Designing a minibinder against a PD-(D/E)XK nuclease family transposase

A tyrosine stands on one of the target's helices, its ring among leucines and a methionine, with a short strand and a charged loop nearby. This site belongs to a PD-(D/E)XK nuclease family transposase from Thermotogota, and our sequence may be just one domain of it.

The target: MEKKYLNPLIDYTFKKVFGNEKHKEILIHFLNSLGIGSQGHKIADVRILDHTIEKRFRPNKNSIMDIKATFSNGEPVNIEVHILPYTHVAQRATYHLAKMYSDQAEQSDDDDKLHNTVVVNVLGHNQFEHDKIHSVYRMLDSKTCEKLCDTLEIHFLEMPKIGTSSQKLGKELTGWLLFLTDPGNQRTIELGKEVGEIGQAINLLEELSQSREERAIAEEREKALNDERSFGNVE

The starting binder, 80 residues long: MKKKKKKKKKKERALQLAISILFGDDDGYNLFNDDELTEEDLKVMDKIYKQTGLKPKGKKNPNPKKAILKLFRFIIKLFS

Computed backbone of the complex, before any changes:
Amino acid sequence: MEKKYLNPLIDYTFKKVFGNEKHKEILIHFLNSLGIGSQGHKIADVRILDHTIEKRFRPNKNSIMDIKATFSNGEPVNIEVHILPYTHVAQRATYHLAKMYSDQAEQSDDDDKLHNTVVVNVLGHNQFEHDKIHSVYRMLDSKTCEKLCDTLEIHFLEMPKIGTSSQKLGKELTGWLLFLTDPGNQRTIELGKEVGEIGQAINLLEELSQSREERAIAEEREKALNDERSFGNVE
Amino acid sequence: MKKKKKKKKKKERALQLAISILFGDDDGYNLFNDDELTEEDLKVMDKIYKQTGLKPKGKKNPNPKKAILKLFRFIIKLFS
């Protein structure tokens, strides 16, 4: 039996909704709901670097959104959103963060020009023993917890914890988590009426879900992903 | 074959140790569980501190961005 809504966690569908250049406010609102390196400032603009949405599944190649963002005070931030990574998640997130940050320094010896750098991991599995749905990792002294640097963050969203976690989240992030896991739920629909950007995302998902071509692409990618993980592709 | 597999395990452990030195959340969790540190682990950590210029626990880093860049380059090299 065919589902009413495509799964927004499948990278094709996720990118069609959040990577829509005609509706940049959707991505901006989502990123701001995470509280990315704010220091009291919000993301005001985004530019998505790779708009190519490949229809054919390739392991881990099309599961990343590269984003150049600007805070309201003009400061830049480089963001990668990793969609349903599965193996070696912490190691891969760290590698990507290190690569993004270090590549800036190869073009200048001036450490003050290094932009804020963030990796966001949207997980379909539990990665950590803690109870948090949303966790943020920063560069800290391992004993004193003093921030070594305030420009580097790794975020994890652990979707399966939505039903069990006692973590209190803001209204906006709660709305995005409900959209991602249960877009047809009455509460999700009502939140979309209160938060325009979530409502826009629901409308885009409906359009995608009513298209036979879009459904075929998204469902094939979901099947390929499930097959890959079911046949021992886990490290 | 055994030599290559043993070398791969050493690189993976060095990567875990490098990451665990610095990344934590507000509640004191780090990205990897540090269940038990061996004498070999401590030697690897000393090498990382020396190569990067990071100051060990409780000491100030006068140029934290430069030390972070050296650590990141060390991490990137372990993936190659």

Every structure here is computed, and every verdict on binding is a prediction rather than a measurement. The binder's first and third helices lie against the site, including that tyrosine, Y101, while a binder loop runs beside the target's Y137 and R138. Each trial changes the working design, the best one so far.

Does D25->F make the binder bind better? No, predicted binding is far worse. The binder's loop aspartate forms a salt bridge with the target's K132 and rests against Y137. With phenylalanine there is no reliable bound structure to inspect, but a large, oily ring may be a poor fit at this polar edge.

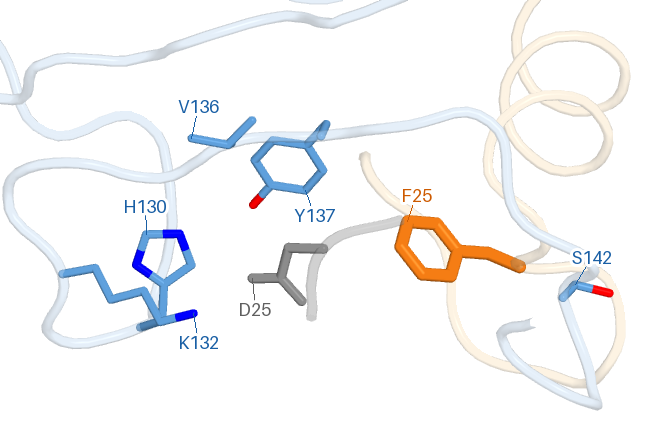
D25->F laid onto the earlier design's pose near the target's K132 and Y137, with the old side chain gray, the new one orange and target residues blue. Here and below, any dashes link polar atoms that lie close in one sampled model; a bond that most other predictions lack is treated as absent in the text.

Do L31->R and F72->W together reduce affinity? Yes, the predicted drop is large, and the binder's placement becomes uncertain. Its loop residue L31 normally nestles among the target's A90, F128, Y137 and F156, while F72, on the third helix, meets A98, Y101, M139 and L152. A charge in the first hydrophobic pocket or a larger ring in the second could each be responsible.

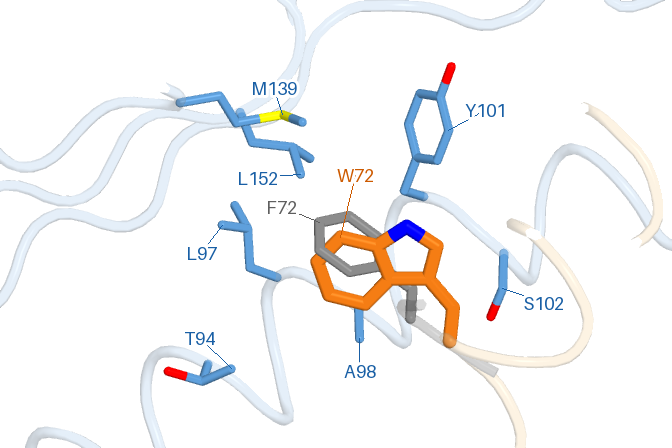
F72->W among the target's A98, Y101, M139 and L152.

Do K57->H and F72->Y leave affinity intact? No, computed affinity falls sharply, with no trustworthy complex. The binder's K57 lies in a loop against the target's K143. Tyrosine at 72 would bring a hydroxyl into largely nonpolar surroundings, a plausible cost, though we cannot separate it from the histidine's effect.

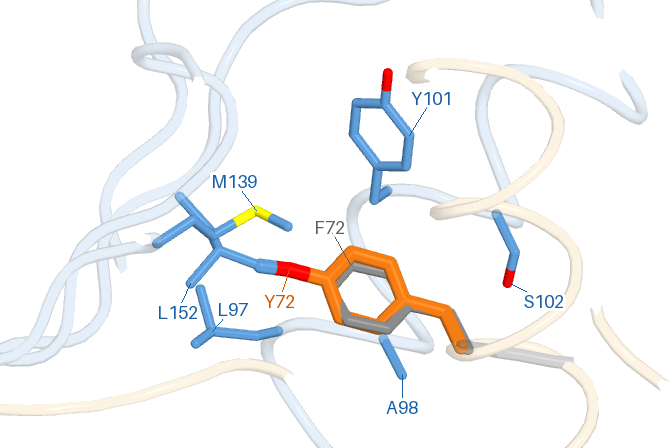
F72->Y beside the target's L97, Y101, M139 and L152.

Does F72->I alone improve binding? No, it is predicted to bind far worse, again without a dependable fit. Isoleucine is hydrophobic too, so oiliness is apparently not enough. Its shorter, branched side chain probably cannot span the space from the target's A98 to L152 as the flat ring does.

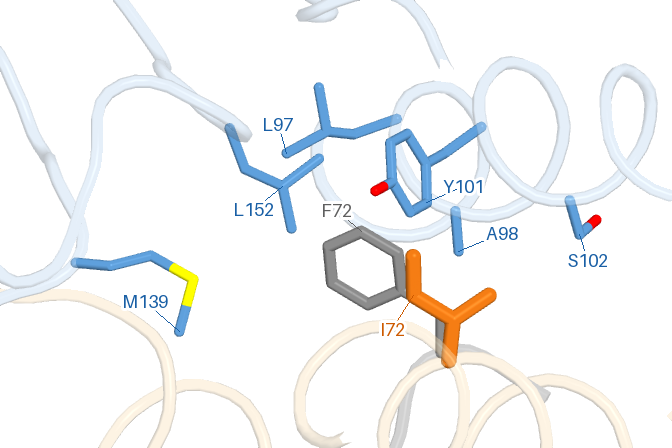
F72->I facing the target's A98, Y101, M139 and L152.

Does G24->S reduce affinity? No, it raises predicted affinity. Serine keeps this loop position's backbone hydrogen bond to the target's R138 and adds contact with L140. Elsewhere, the binder's E12 gains a hydrogen bond to Q91 and K57 reaches D141, while L22 loses L148 and I68 loses Y101. A small side chain may steady the loop without disturbing its backbone pairing. S24 joins the working design.

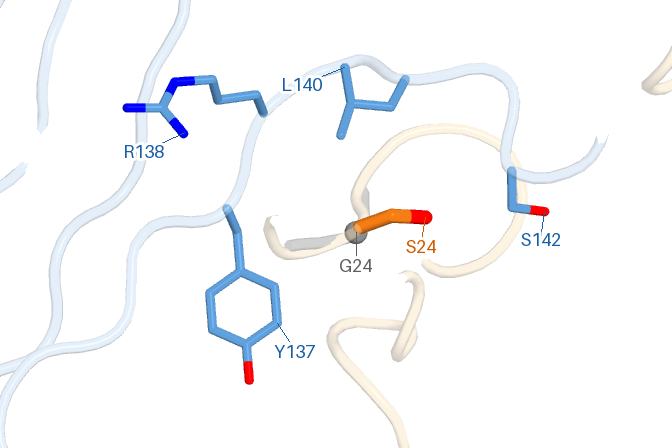
G24->S alongside the target's Y137, R138 and L140.

Does L31->K leave affinity intact? No, modelled affinity drops steeply, and the binder finds no convincing position. This time the change at 31 stands alone. Lysine, like arginine earlier, likely pays heavily for burying a charge where leucine sits comfortably among the target's F128, Y137 and F156.

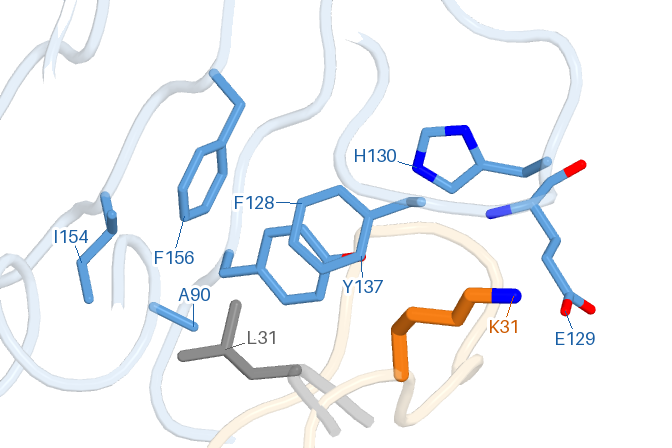
L31->K among the target's A90, F128, Y137 and F156.

Do F32->D and R73->N make the binder bind better? No, the prediction is far worse and offers no credible complex. The binder's F32 leans from its loop onto the target's A90 and Q91, while R73 on the third helix only grazes S102. A carboxylate beside the L31 pocket could be costly, but neither change is tested alone.

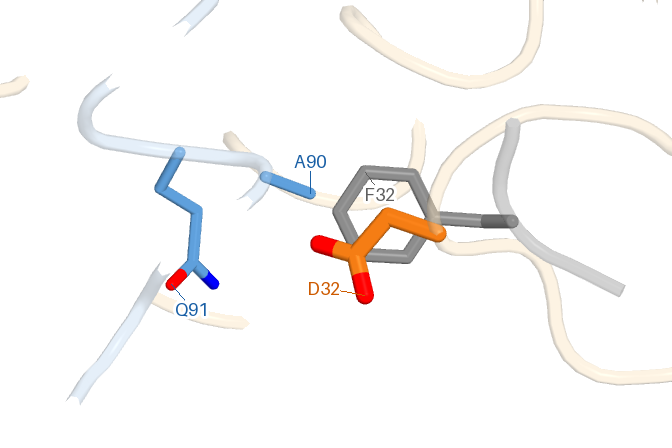
F32->D next to the target's A90 and Q91.

Does F72->I reduce affinity now that S24 is present? Yes, the expected loss is large once more, and the bound arrangement is unresolved. The serine evidently cannot make up for removing the ring that lies against the target's A98, Y101 and L152.

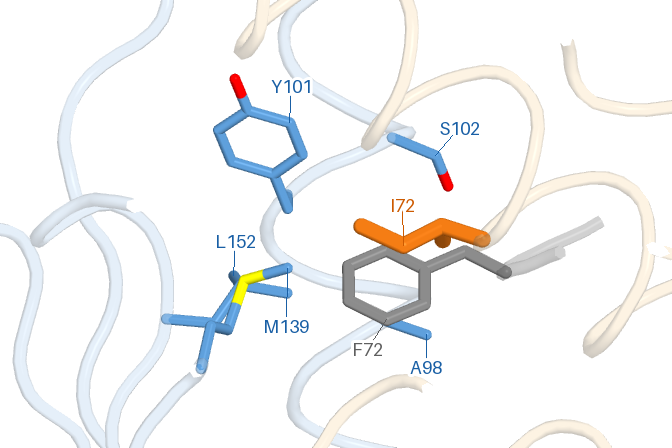
F72->I in the S24 design, near the target's A98, Y101 and L152.

Do F32->V and K57->P leave affinity intact? No, predicted affinity actually increases. Valine merely brushes the target's A90 and gives up Q91. Proline keeps K143 but drops the lysine's contact with D141 and hydrogen bond to S142, and the binder's E12 loses its bond to Q91. These losses do not explain a gain; perhaps proline stiffens the loop, or removing a positive charge near K143 helps. Both changes carry forward.

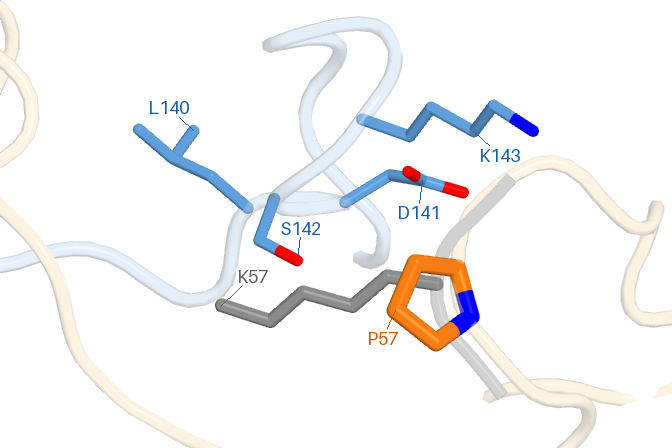
K57->P beside the target's D141, S142 and K143.

Do L22->A and D26->E improve binding? Yes, computed binding goes up. On the first helix, alanine trades leucine's firm contact with the target's M139 for glancing ones with R138, M139 and L140. In the loop, glutamate loses aspartate's salt bridge to R138, and the binder's D25 loses its bridge to K132. Meanwhile I68 regains Y101 and F72 reaches L97, so the third helix may be settling in more closely. The pair shares the credit and enters the working design.

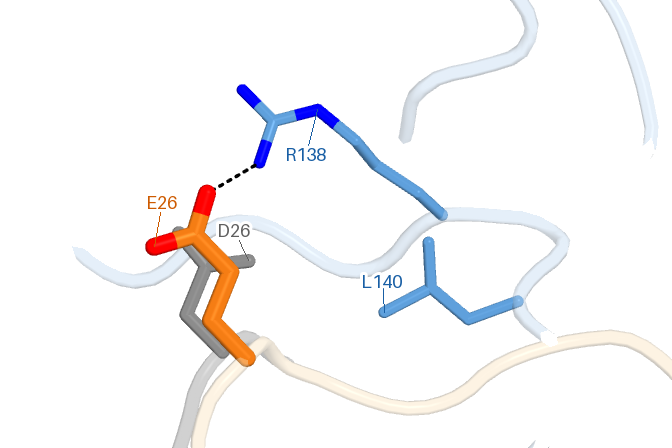
D26->E near the target's R138 and L140.

Do K10->R and K65->L reduce affinity? No, they leave predicted affinity about where it is. Position 10, on the first helix, has no lasting contact either way. On the third helix, leucine presses against the target's Y101, D111 and L114, which lysine only skims. The binder's N61 gains L148 and F79 gains R92, but F72 loses L97, possibly offsetting the gains. Neither change is kept.

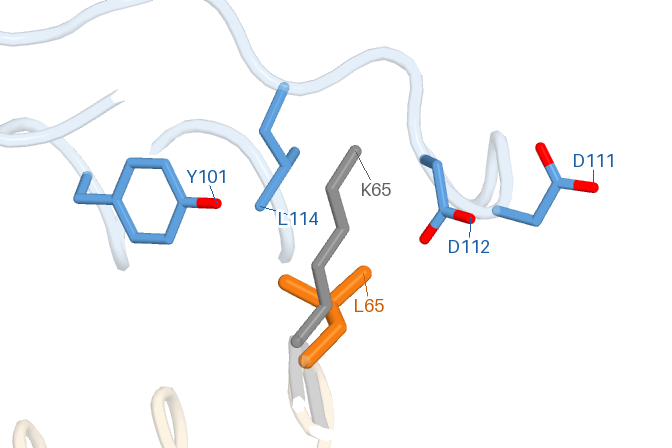
K65->L beside the target's Y101, D111 and L114.

Do D25->N and Y29->Q leave affinity intact? Yes, modelled affinity is about the same. Asparagine rests on the target's Y137 just as aspartate does, and position 29, in the same loop, stays marginal, with glutamine brushing H130 and Y137. With the K132 bridge already gone, the charge at 25 seems dispensable. The working design is unchanged.

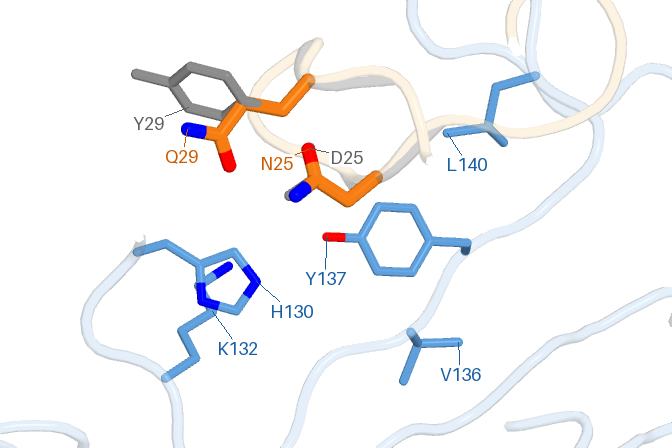
D25->N and Y29->Q near the target's H130, K132 and Y137.

Does D25->N paired with K65->L make the binder bind better? No, expected binding stays about the same. Asparagine again holds the target's Y137, and leucine meets Y101 and L114, but the binder's I68 loses Y101 and F72 loses L97. Contact at 65 seems to come at the expense of contact further along the helix. We keep neither.

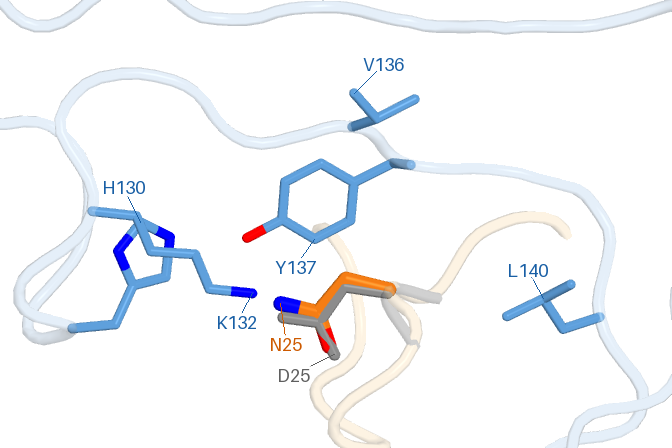
D25->N next to the target's K132, V136 and Y137.

Do N30->L and K65->L reduce affinity? Yes, predicted affinity falls a long way, and no reliable complex emerges. The binder's N30 has only a faint contact with the target's Y137, so contacts explain little. Since L65 is tolerated in other pairings, suspicion falls on position 30, where asparagine may help shape the loop that presents L31.

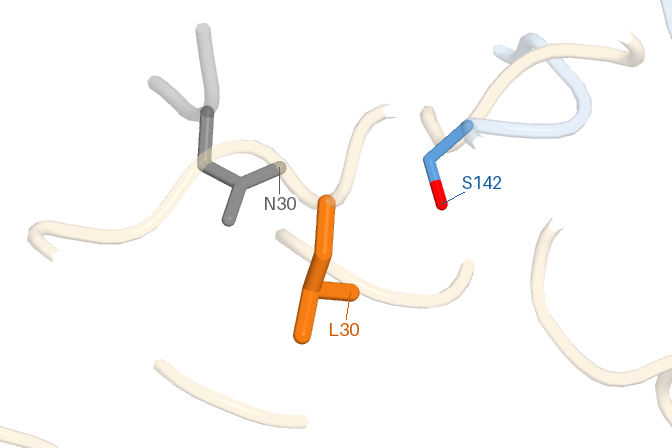
N30->L laid onto the earlier design's pose, with the target's S142 drawn.

Do S24->Y and I76->R leave affinity intact? No, computed affinity drops greatly. Tyrosine keeps the backbone bond to the target's R138 and adds L140 and S142. Arginine, on the third helix, retains Y95, A98 and K99 and adds a hydrogen bond to S102 and a salt bridge to D103. The binder's I68 gains L148, while F23 loses Y137. The richer contacts do not account for the result; tyrosine may crowd the loop, or arginine may suit a hydrophobic position poorly. Both are discarded.

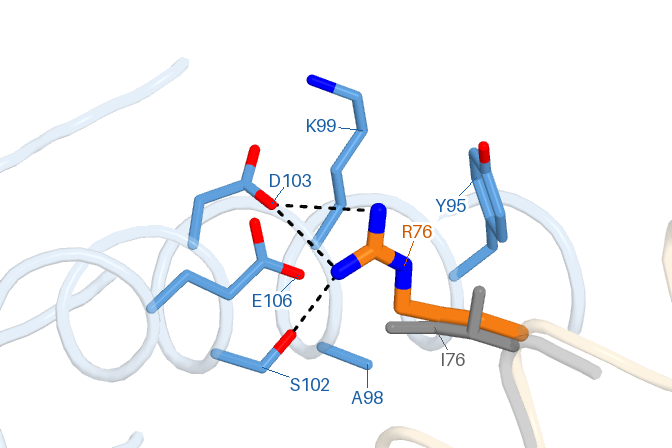
I76->R among the target's Y95, K99, S102 and D103.

The best design overall carries L22->A, G24->S, D26->E, F32->V and K57->P. It has a confidently modelled interface and is predicted to bind far better than the start.

Its sequence: MKKKKKKKKKKERALQLAISIAFSDEDGYNLVNDDELTEEDLKVMDKIYKQTGLKPPGKKNPNPKKAILKLFRFIIKLFS

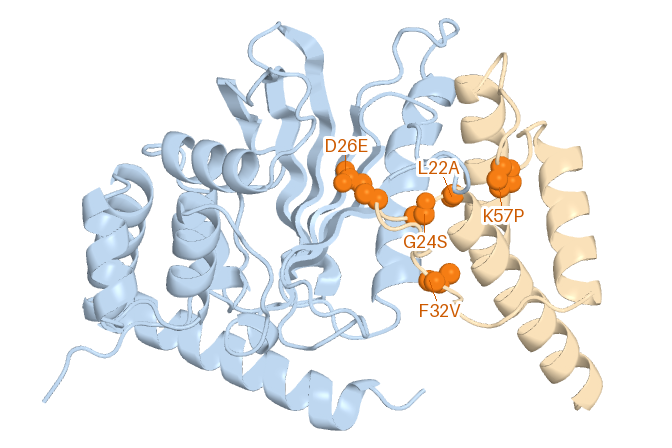
The whole final complex, target pale blue and binder pale orange, with side chains that differ from the start as orange spheres.

So what does this target want? The predictions favor a hydrophobic core, with the binder's F72 against the target's L97, A98, Y101, M139 and L152, and its L31 among A90, F128, Y137 and F156. Every variant replacing either fares far worse, so avoid charge at 31 and keep phenylalanine at 72. The binder's I19, F23, I68, L69, I75, I76 and F79 extend this nonpolar surface, though none is varied alone.

Around the core, the predictions favor a small serine at 24, pairing through its backbone with the target's R138, and a compact polar residue at 25 rather than an aromatic ring. The binder's G58 backbone bonds to the target's D141, and its D27 bridges to K132. Smaller residues at 22 and 32, glutamate at 26 and proline at 57 belong to favorable pairs, while leucine at 30, aspartate at 32 and arginine at 76 deserve caution. Added contacts and salt bridges do not by themselves promise better predicted binding.